Student: Which surface of the target, a eukaryotic defensin, does this antibody Fv cover?
The target is: MQYSIVSRNLIFIIFTFFVSVHMTQAAYNVSFLIGECYGNFHSYVTDCNGSVLFDEGFRDCSRGNYLFQWYDAPSLYCVHAYPQIEPKTNRYIQYTNVNACLEIEGSELSYTITDLPDQIGHCWEP
The starting design is: VH: EVKLVESGGGLVKPGGSLKLSCAASGFNIDDYLMSWVRQTPEKRLEWVVSILRDKVLLYLDSVKGRFTVSRDNARNILYLQMTSLRSEDTAMYFCARFKIADGVDEEEEMVWGAGTSVTVSS VL: DVLMTQTPLSLPVSLGDQASISCRSSQTLQTRSGENFLDWFLQKPGQSPKLLIYKASNRASGVPDRFSGSGSGTDFTLKISRVEAEDLGVYYCFQLFKESFTFGGGTKLEIK

Here is the predicted structure of the unmutated complex.
């Protein structure tokens, strides 16, 4: 009787621990769209504490649909961009427990990045 | 304290050349986006060219191939070499320092010189 | 290139009048987030241009509250609630959001 009860509780504890550990390490998707955009921009992802998690490098934002797509973001991350002409105009958006859909628009002298949480089809479907 | 002084303007015939200078004080030109902007006799403003360090951002289409921006960081001087001058190049030429705003509510900073006059006439 | 059309080209006023200046761009200057990348400059007689309004509606440092900017997309307005002598000069709208950087044709604010 005790062996049966202990075995079920141990299996439940192991299963619960495995599921709990797996669920707390969820990976999030980042899709960084190019809107109407001109010039070279550096785009990358940090842990919001200065550590770089993913770095696309510079891309010409007048070409293509995305600065990057990345599928391994942690529960807390910051998506950055800055223009080649003036790196100190670095902009970022912080994300917590969500996928990111965002867009860059403008020129190297005057640009913005915009969170698009309601644009899921636009962000991940070519 | 921040000051921009243009020089080198004058009267020139069509097809001629001029080299404009902009002496900067109170800051290093290598640290900022430096630009030439011109104002026509009709008071129209035209963005001519910008440079940051060794990167030229954009020439006005009508001056491409004829105008060259450069700088001397040791002397803190911005230059505009103008060749094949045309009557439509007649303008007051301003040197400007541009600072890009870092946020939505941050003010753009632009410091202008007093300008130097260029007249292209037969 | 983005065409920037200002109206009127000349605006004669009496001191104390309200003034209104229009700028229309050939392409939208508004981002998907609703930001409008349109600036206003004032060039007083004998001076270089100075920033007056940035991002359509924000007054630059030291600019009196009688100046206000409004509009979105392709249509923008600068208003002066009570014109003073120091407000006379040429007003320019300006954009650097697109591939090229362009000024409007200017509006001369002058005494009747």
């Amino acid at each position: 009787m005790q062996y049966s009860i202990v075995s079920r509780n141990l299996i439940f504890i192991i299963f619960t621990f495995f599921v709990s550990v797996h669920m707390t390490q969820a990976a999030y998707n980042v899709s960084f769209l190019i809107g109407e955009c001109y010039g070279n921009f550096h785009s990358y992802v940090t842990d919001c504490n200065g550590s770089v998690l993913f770095d696309e490098g510079f891309r010409d934002c007048s070409r293509g649909n995305y600065l990057f797509q990345w599928y391994d973001a942690p529960s807390l991350y910051c998506v950055h961009a800055y223009p080649q002409i003036e790196p100190k105009t670095n902009r970022y958006i912080q994300y917590t427990n969500v996928n990111a859909c965002l867009e860059i628009e403008g020129s190297e002298l005057s640009y913005t990045i915009t969170d698009l949480p309601d644009q899921i089809g636009h962000c991940w479907e070519p | 304290e921040v000051k921009l002084v243009e020089s080198g303007g004058g009267l020139v015939k069509p097809g001629g050349s001029l080299k404009l200078s902009c002496a900067a004080s109170g800051f290093n030109i290598d640290d900022y986006l430096m630009s030439w902007v011109r104002q026509t006799p009709e008071k129209r403003l035209e963005w001519v060219v910008s440079i940051l360090r060794d990167k030229v951002l954009l020439y006005l289409d009508s001056v491409k191939g004829r105008f060259t921006v450069s700088r001397d960081n040791a002397r803190n001087i911005l230059y505009l070499q103008m060749t094949s001058l045309r009557s439509e190049d007649t303008a007051m030429y301003f040197c400007a320092r541009f600072k890009i705003a870092d946020g939505v509510d941050e003010e753009e900073e632009m410091v202008w010189g007093a300008g130097t006059s260029v007249t292209v006439s037969s | 290139d983005v065409l920037m059309t200002q109206t009127p080209l000349s605006l004669p006023v009496s001191l104390g009048d309200q003034a209104s200046i229009s700028c229309r761009s050939s392409q939208t200057l508004q981002t998907r987030s609703g930001e409008n990348f349109l600036d206003w400059f004032l060039q007083k007689p004998g001076q270089s241009p100075k920033l007056l309004i940035y991002k359509a509606s924000n007054r630059a440092s030291g600019v009196p509250d009688r100046f206000s900017g409004s509009g979105s997309g392709t249509d923008f307005t600068l208003k002066i609630s009570r014109v003073e002598a120091e407000d006379l000069g040429v007003y320019y709208c300006f954009q650097l959001f697109k591939e090229s950087f362009t000024f409007g044709g200017g509006t001369k604010l002058e005494i009747k």

Tutor: It covers the loop from Gly106 to Ser110, the strands on either side, and neighbouring loops carrying Glu36, Tyr38, Ile85 and Glu86. Numbering runs sequentially along each chain, with binder residues marked VH or VL. All structures and binding changes here are computed predictions, not observations.

Student: Take VH I100L+D102N. VH Ile100 packs against the target's Glu86, Thr89 and Leu109, while VH Asp102 grazes Lys88 and Thr89. Is the interaction likely to be reinforced?

Tutor: No, likely undermined, and the mutant has no reliable pose. Altered branching or the lost charge could be responsible, but the pair doesn't separate them.

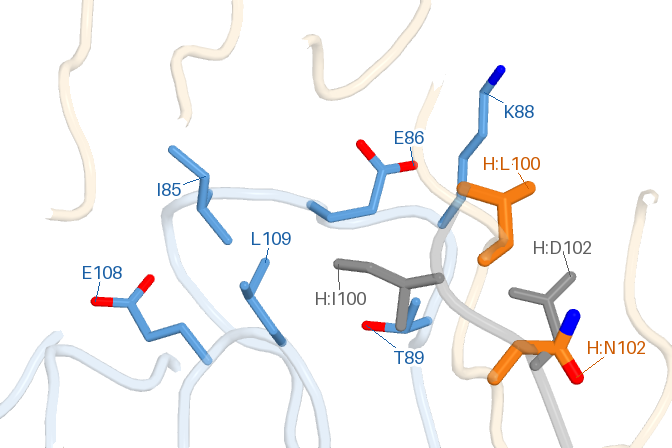
VH I100L+D102N near target Glu86, Lys88, Thr89 and Leu109, with old side chains gray, new ones orange and target residues blue. Each close-up shows one of several predicted models, with close polar atoms joined by dashes; the text follows the consensus of the predictions, so the two can differ.

Student: VL Phe97, in CDR-L3, rests on the target's Glu105 and Gly106 and shares a backbone hydrogen bond with Ser107. Does the binder bind better with VL F97K?

Tutor: No, it is predicted to bind far worse, with no trustworthy placement. Glycine leaves its backbone exposed, and a flat ring probably covers that better than flexible lysine, despite the acid nearby.

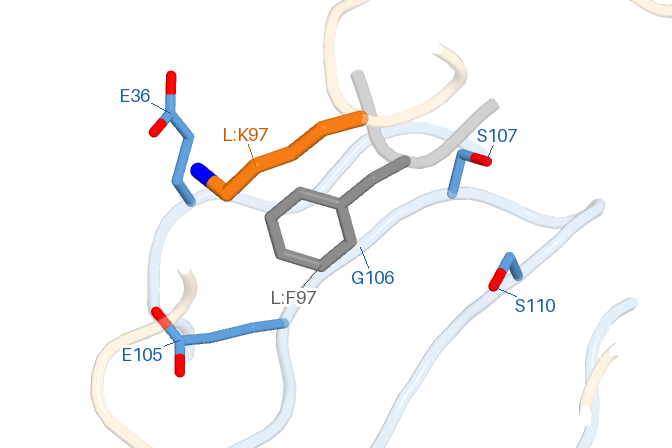
VL F97K beside target Glu105, Gly106 and Ser107.

Student: VH I100V+VL S33A changes that same isoleucine and a CDR-L1 serine touching the target's Thr114. Which direction does binding move?

Tutor: Downward, in the prediction, and the pose is uncertain. One edit removes a carbon and the other a hydroxyl; either might loosen the fit.

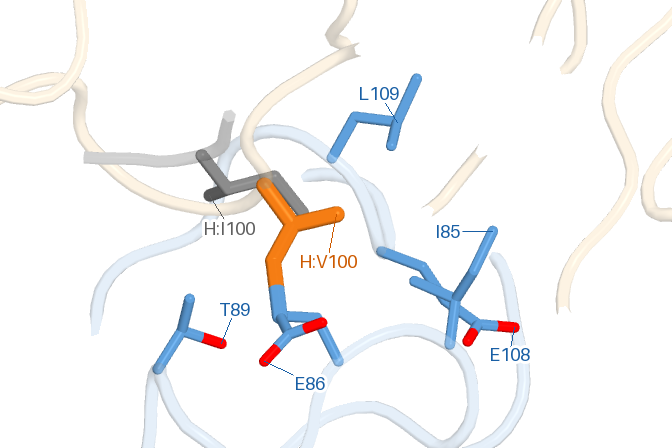
VH I100V near target Glu86, Thr89 and Leu109.

Student: VH Leu52, in CDR-H2, lies against the target's Ile85. Would VH L52K be worth keeping?

Tutor: Yes, predicted binding improves, so this mutant becomes the parent. Lysine still packs on Ile85 and adds a salt bridge to Glu86, although VH Ile100 loses Thr89. It probably suits the spot by offering a hydrocarbon stem to one neighbour and a positive tip to the other.

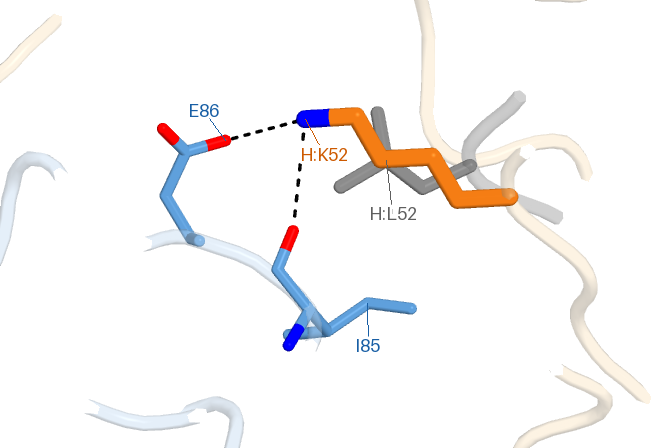
VH L52K beside target Ile85 and Glu86.

Student: VH Val104, in CDR-H3, has no lasting contact with the target. Would you expect VH V104P to destabilise the complex?

Tutor: No, stability likely stays about the same. Proline makes no lasting contact either, and the loop seems to tolerate it. The parent keeps valine.

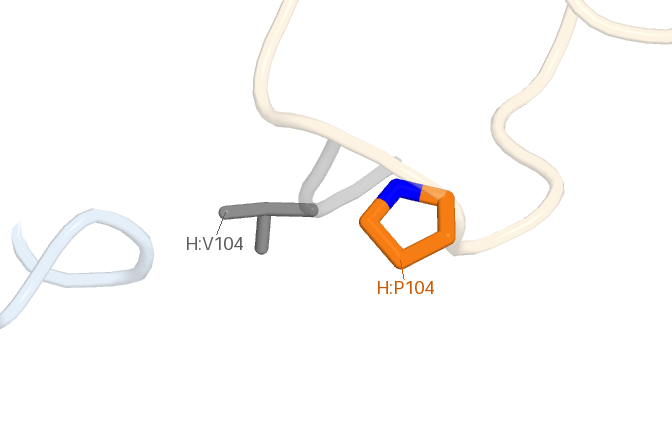
VH V104P, with the old binder laid onto the new pose and no target residue close enough to draw.

Student: VH V104I+VL F97P alters that valine and the ring lying on the target's Glu105 and Gly106. How would you categorise it?

Tutor: As affinity-reducing, by prediction. VH Ile104 stays clear of the target. VL Pro97 has a backbone hydrogen bond with Ser107 but lacks the ring's packing, and VL Phe101 loses its contact with Ser107. I suspect the missing ring, though neither edit is isolated.

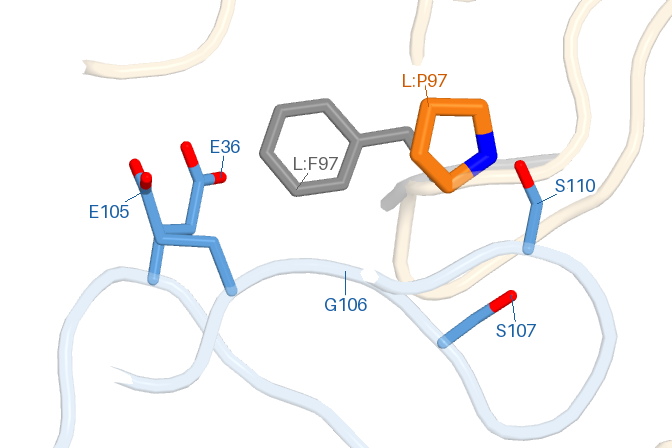
VL F97P beside target Glu105, Gly106 and Ser107.

Student: VL Ser33 touches the target's Thr114. Is the interaction likely to be reinforced by VL S33P alone?

Tutor: No, likely badly undermined, and no dependable pose emerges. Proline removes the hydroxyl and restricts the backbone, which may distort CDR-L1 where it meets the target's strands.

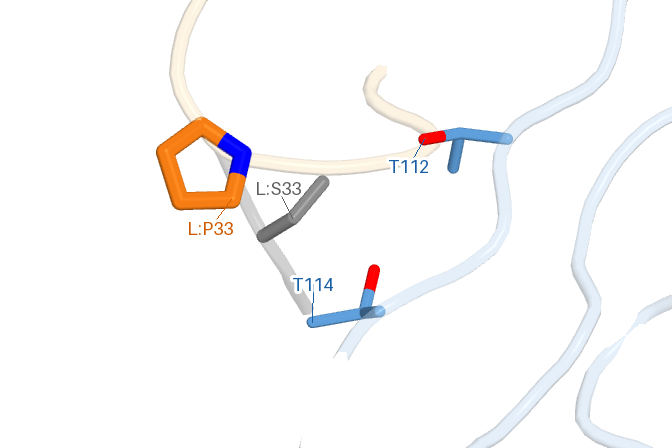
VL S33P near target Thr112 and Thr114, with the mutant laid onto the parent's pose.

Student: VL Phe37 spans the target's Ser110, Tyr111 and Thr112. Does the binder bind better with VL F37E?

Tutor: No, about the same in the model. Glutamate gives up the packing but hydrogen-bonds to Ser110, perhaps an even trade on this hydroxyl-rich patch. Phenylalanine stays.

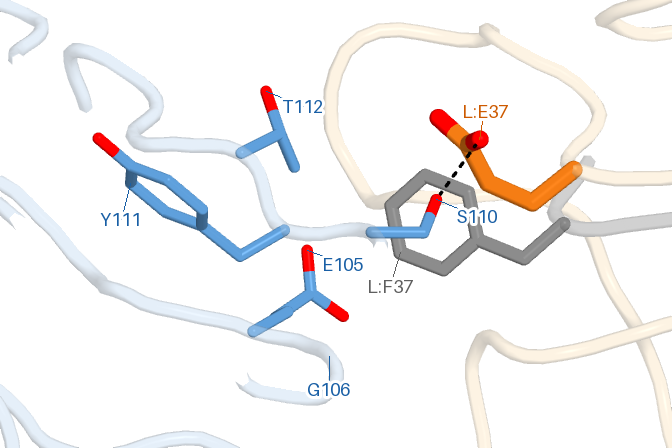
VL F37E beside target Ser110, Tyr111 and Thr112.

Student: VL F97Y adds a hydroxyl to the ring on the target's Glu105 and Gly106. Which way does binding move?

Tutor: Predicted binding moves downward. Tyrosine packs on both residues and has the backbone hydrogen bond with Ser107, so the contacts don't explain the decline.

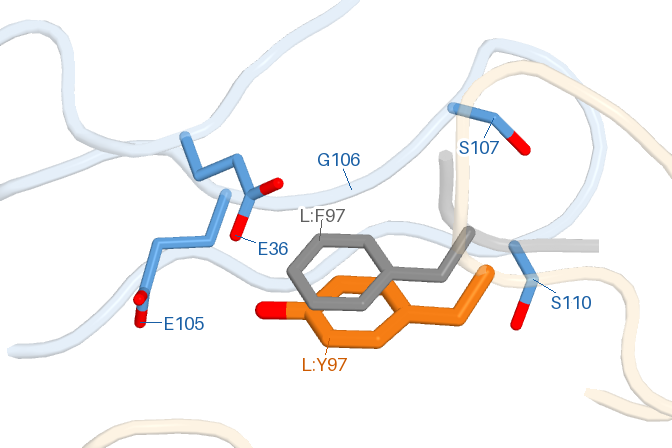
VL F97Y beside target Glu105, Gly106 and Ser107.

Student: Consider VH I100G+VL L96Y. VH Ile100 now packs on the target's Leu109. VL Leu96 touches Leu109 and Ser110, with a backbone hydrogen bond to Ser107. Would the pair be worth keeping?

Tutor: No, predicted binding declines steeply, leaving no credible pose. Glycine may open a gap, or tyrosine may crowd the target's loop; this mutant can't tell us which.

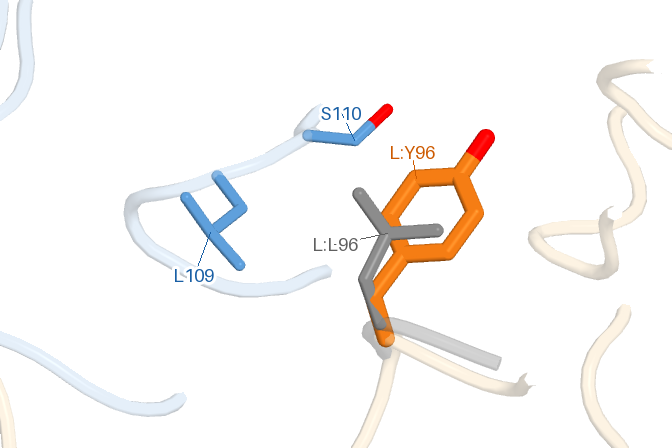
VL L96Y beside target Leu109 and Ser110.

Student: VL Glu35 hydrogen-bonds to the target's Thr112. Would you expect VL E35L to destabilise the complex?

Tutor: Yes, it is likely destabilised, and the placement is uncertain. Leucine's side chain cannot accept a hydrogen bond, which plausibly accounts for the loss.

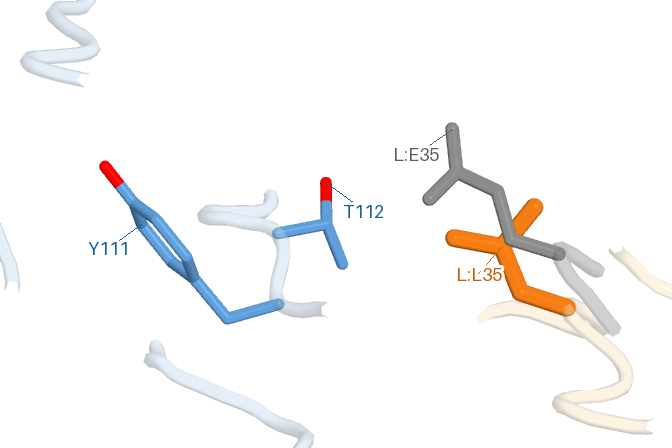
VL E35L beside target Tyr111 and Thr112.

Student: VH Lys55 packs on the target's Gln84 and Ile85, hydrogen-bonds to Gln84 and forms a salt bridge with Glu108. VH Asp102 skims Thr89 and Arg91. How would you categorise VH K55L+D102E?

Tutor: As affinity-enhancing in the model, and both edits enter the parent. VH Leu55 keeps the packing without either polar bond, while VH Glu102 only brushes Thr89. Exposed polar bonds compete with water, so leucine against Ile85 might be worth more, but the contacts show no clear gain and neither edit can take the credit alone.

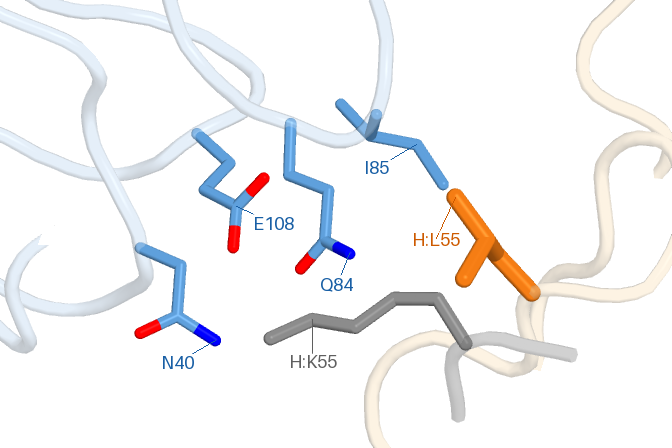
VH K55L near target Gln84, Ile85 and Glu108.

Student: VL Leu96 sits against the target's Leu109 and Ser110, with its backbone bond to Ser107. Is the interaction likely to be reinforced by VL L96D?

Tutor: Yes, likely greatly reinforced, making this the parent. Aspartate retains the Ser107 bond and Leu109 contact, and now hydrogen-bonds to Ser110. A short acid probably fits the same space while giving that hydroxyl a partner.

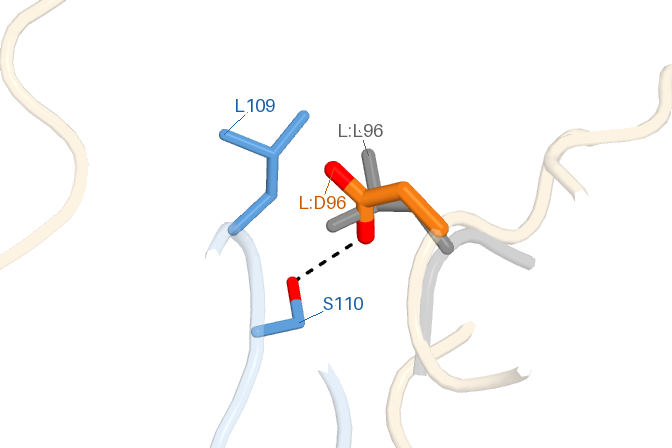
VL L96D beside target Leu109 and Ser110.

Student: VH Leu33, in CDR-H1, packs on the target's Ile85 and Leu109. Does the binder bind better with VH L33A?

Tutor: No, it is expected to bind far worse. Alanine has no steady target contact, presumably being too short to reach either hydrophobic side chain. VL Phe101 gains a contact with Ser107, which evidently doesn't compensate.

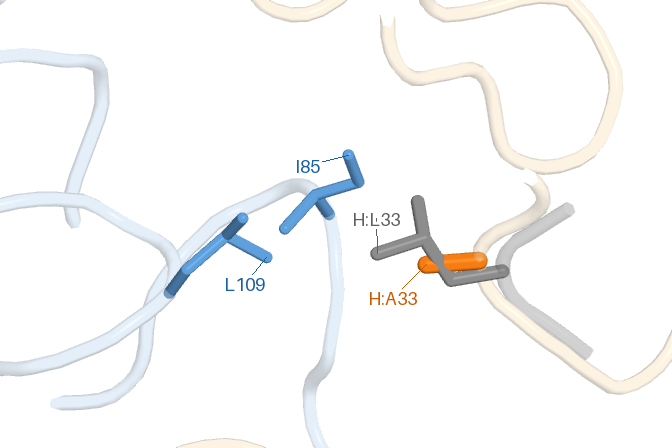
VH L33A near target Ile85 and Leu109.

Student: Which design comes out best overall?

Tutor: The one carrying VH L52K+K55L+D102E and VL L96D. It has a confidently modelled interface and is predicted to bind far better than the start.
Its sequence is: VH: EVKLVESGGGLVKPGGSLKLSCAASGFNIDDYLMSWVRQTPEKRLEWVVSIKRDLVLLYLDSVKGRFTVSRDNARNILYLQMTSLRSEDTAMYFCARFKIAEGVDEEEEMVWGAGTSVTVSS VL: DVLMTQTPLSLPVSLGDQASISCRSSQTLQTRSGENFLDWFLQKPGQSPKLLIYKASNRASGVPDRFSGSGSGTDFTLKISRVEAEDLGVYYCFQDFKESFTFGGGTKLEIK

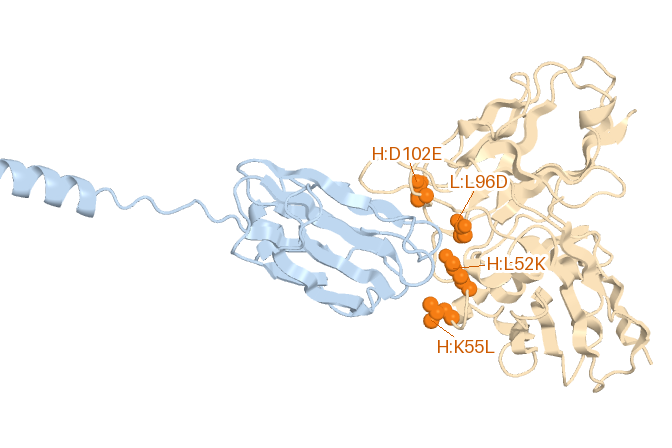
The whole final complex, with the target pale blue, the binder pale orange and side chains that differ from the start as orange spheres.

Student: So what does this target want from a binder?

Tutor: The predictions favor hydrophobic cover for its Ile85 and Leu109, above all from VH Leu33, with polar partners close by: VH Lys52 for Glu86 and VL Asp96 for Ser110. They favor VL Phe97 over Glu105 and Gly106, VL Ser33 beside Thr114, and VL Glu35, which in the final model bonds to Thr112 and pairs with Arg91. VL Arg32 and VL Lys98 form salt bridges with the target's Glu103 and Glu36, though neither is tested by an edit.

VH Leu55 and VH Glu102 are favored only as a pair. VL position 37 tolerates glutamate, and VH position 104 proline. The predictions argue against alanine at VH 33, proline at VL 33, leucine at VL 35, and even tyrosine at VL 97. VH Ile100 is safest left alone, although every mutant that replaces it also carries a second edit.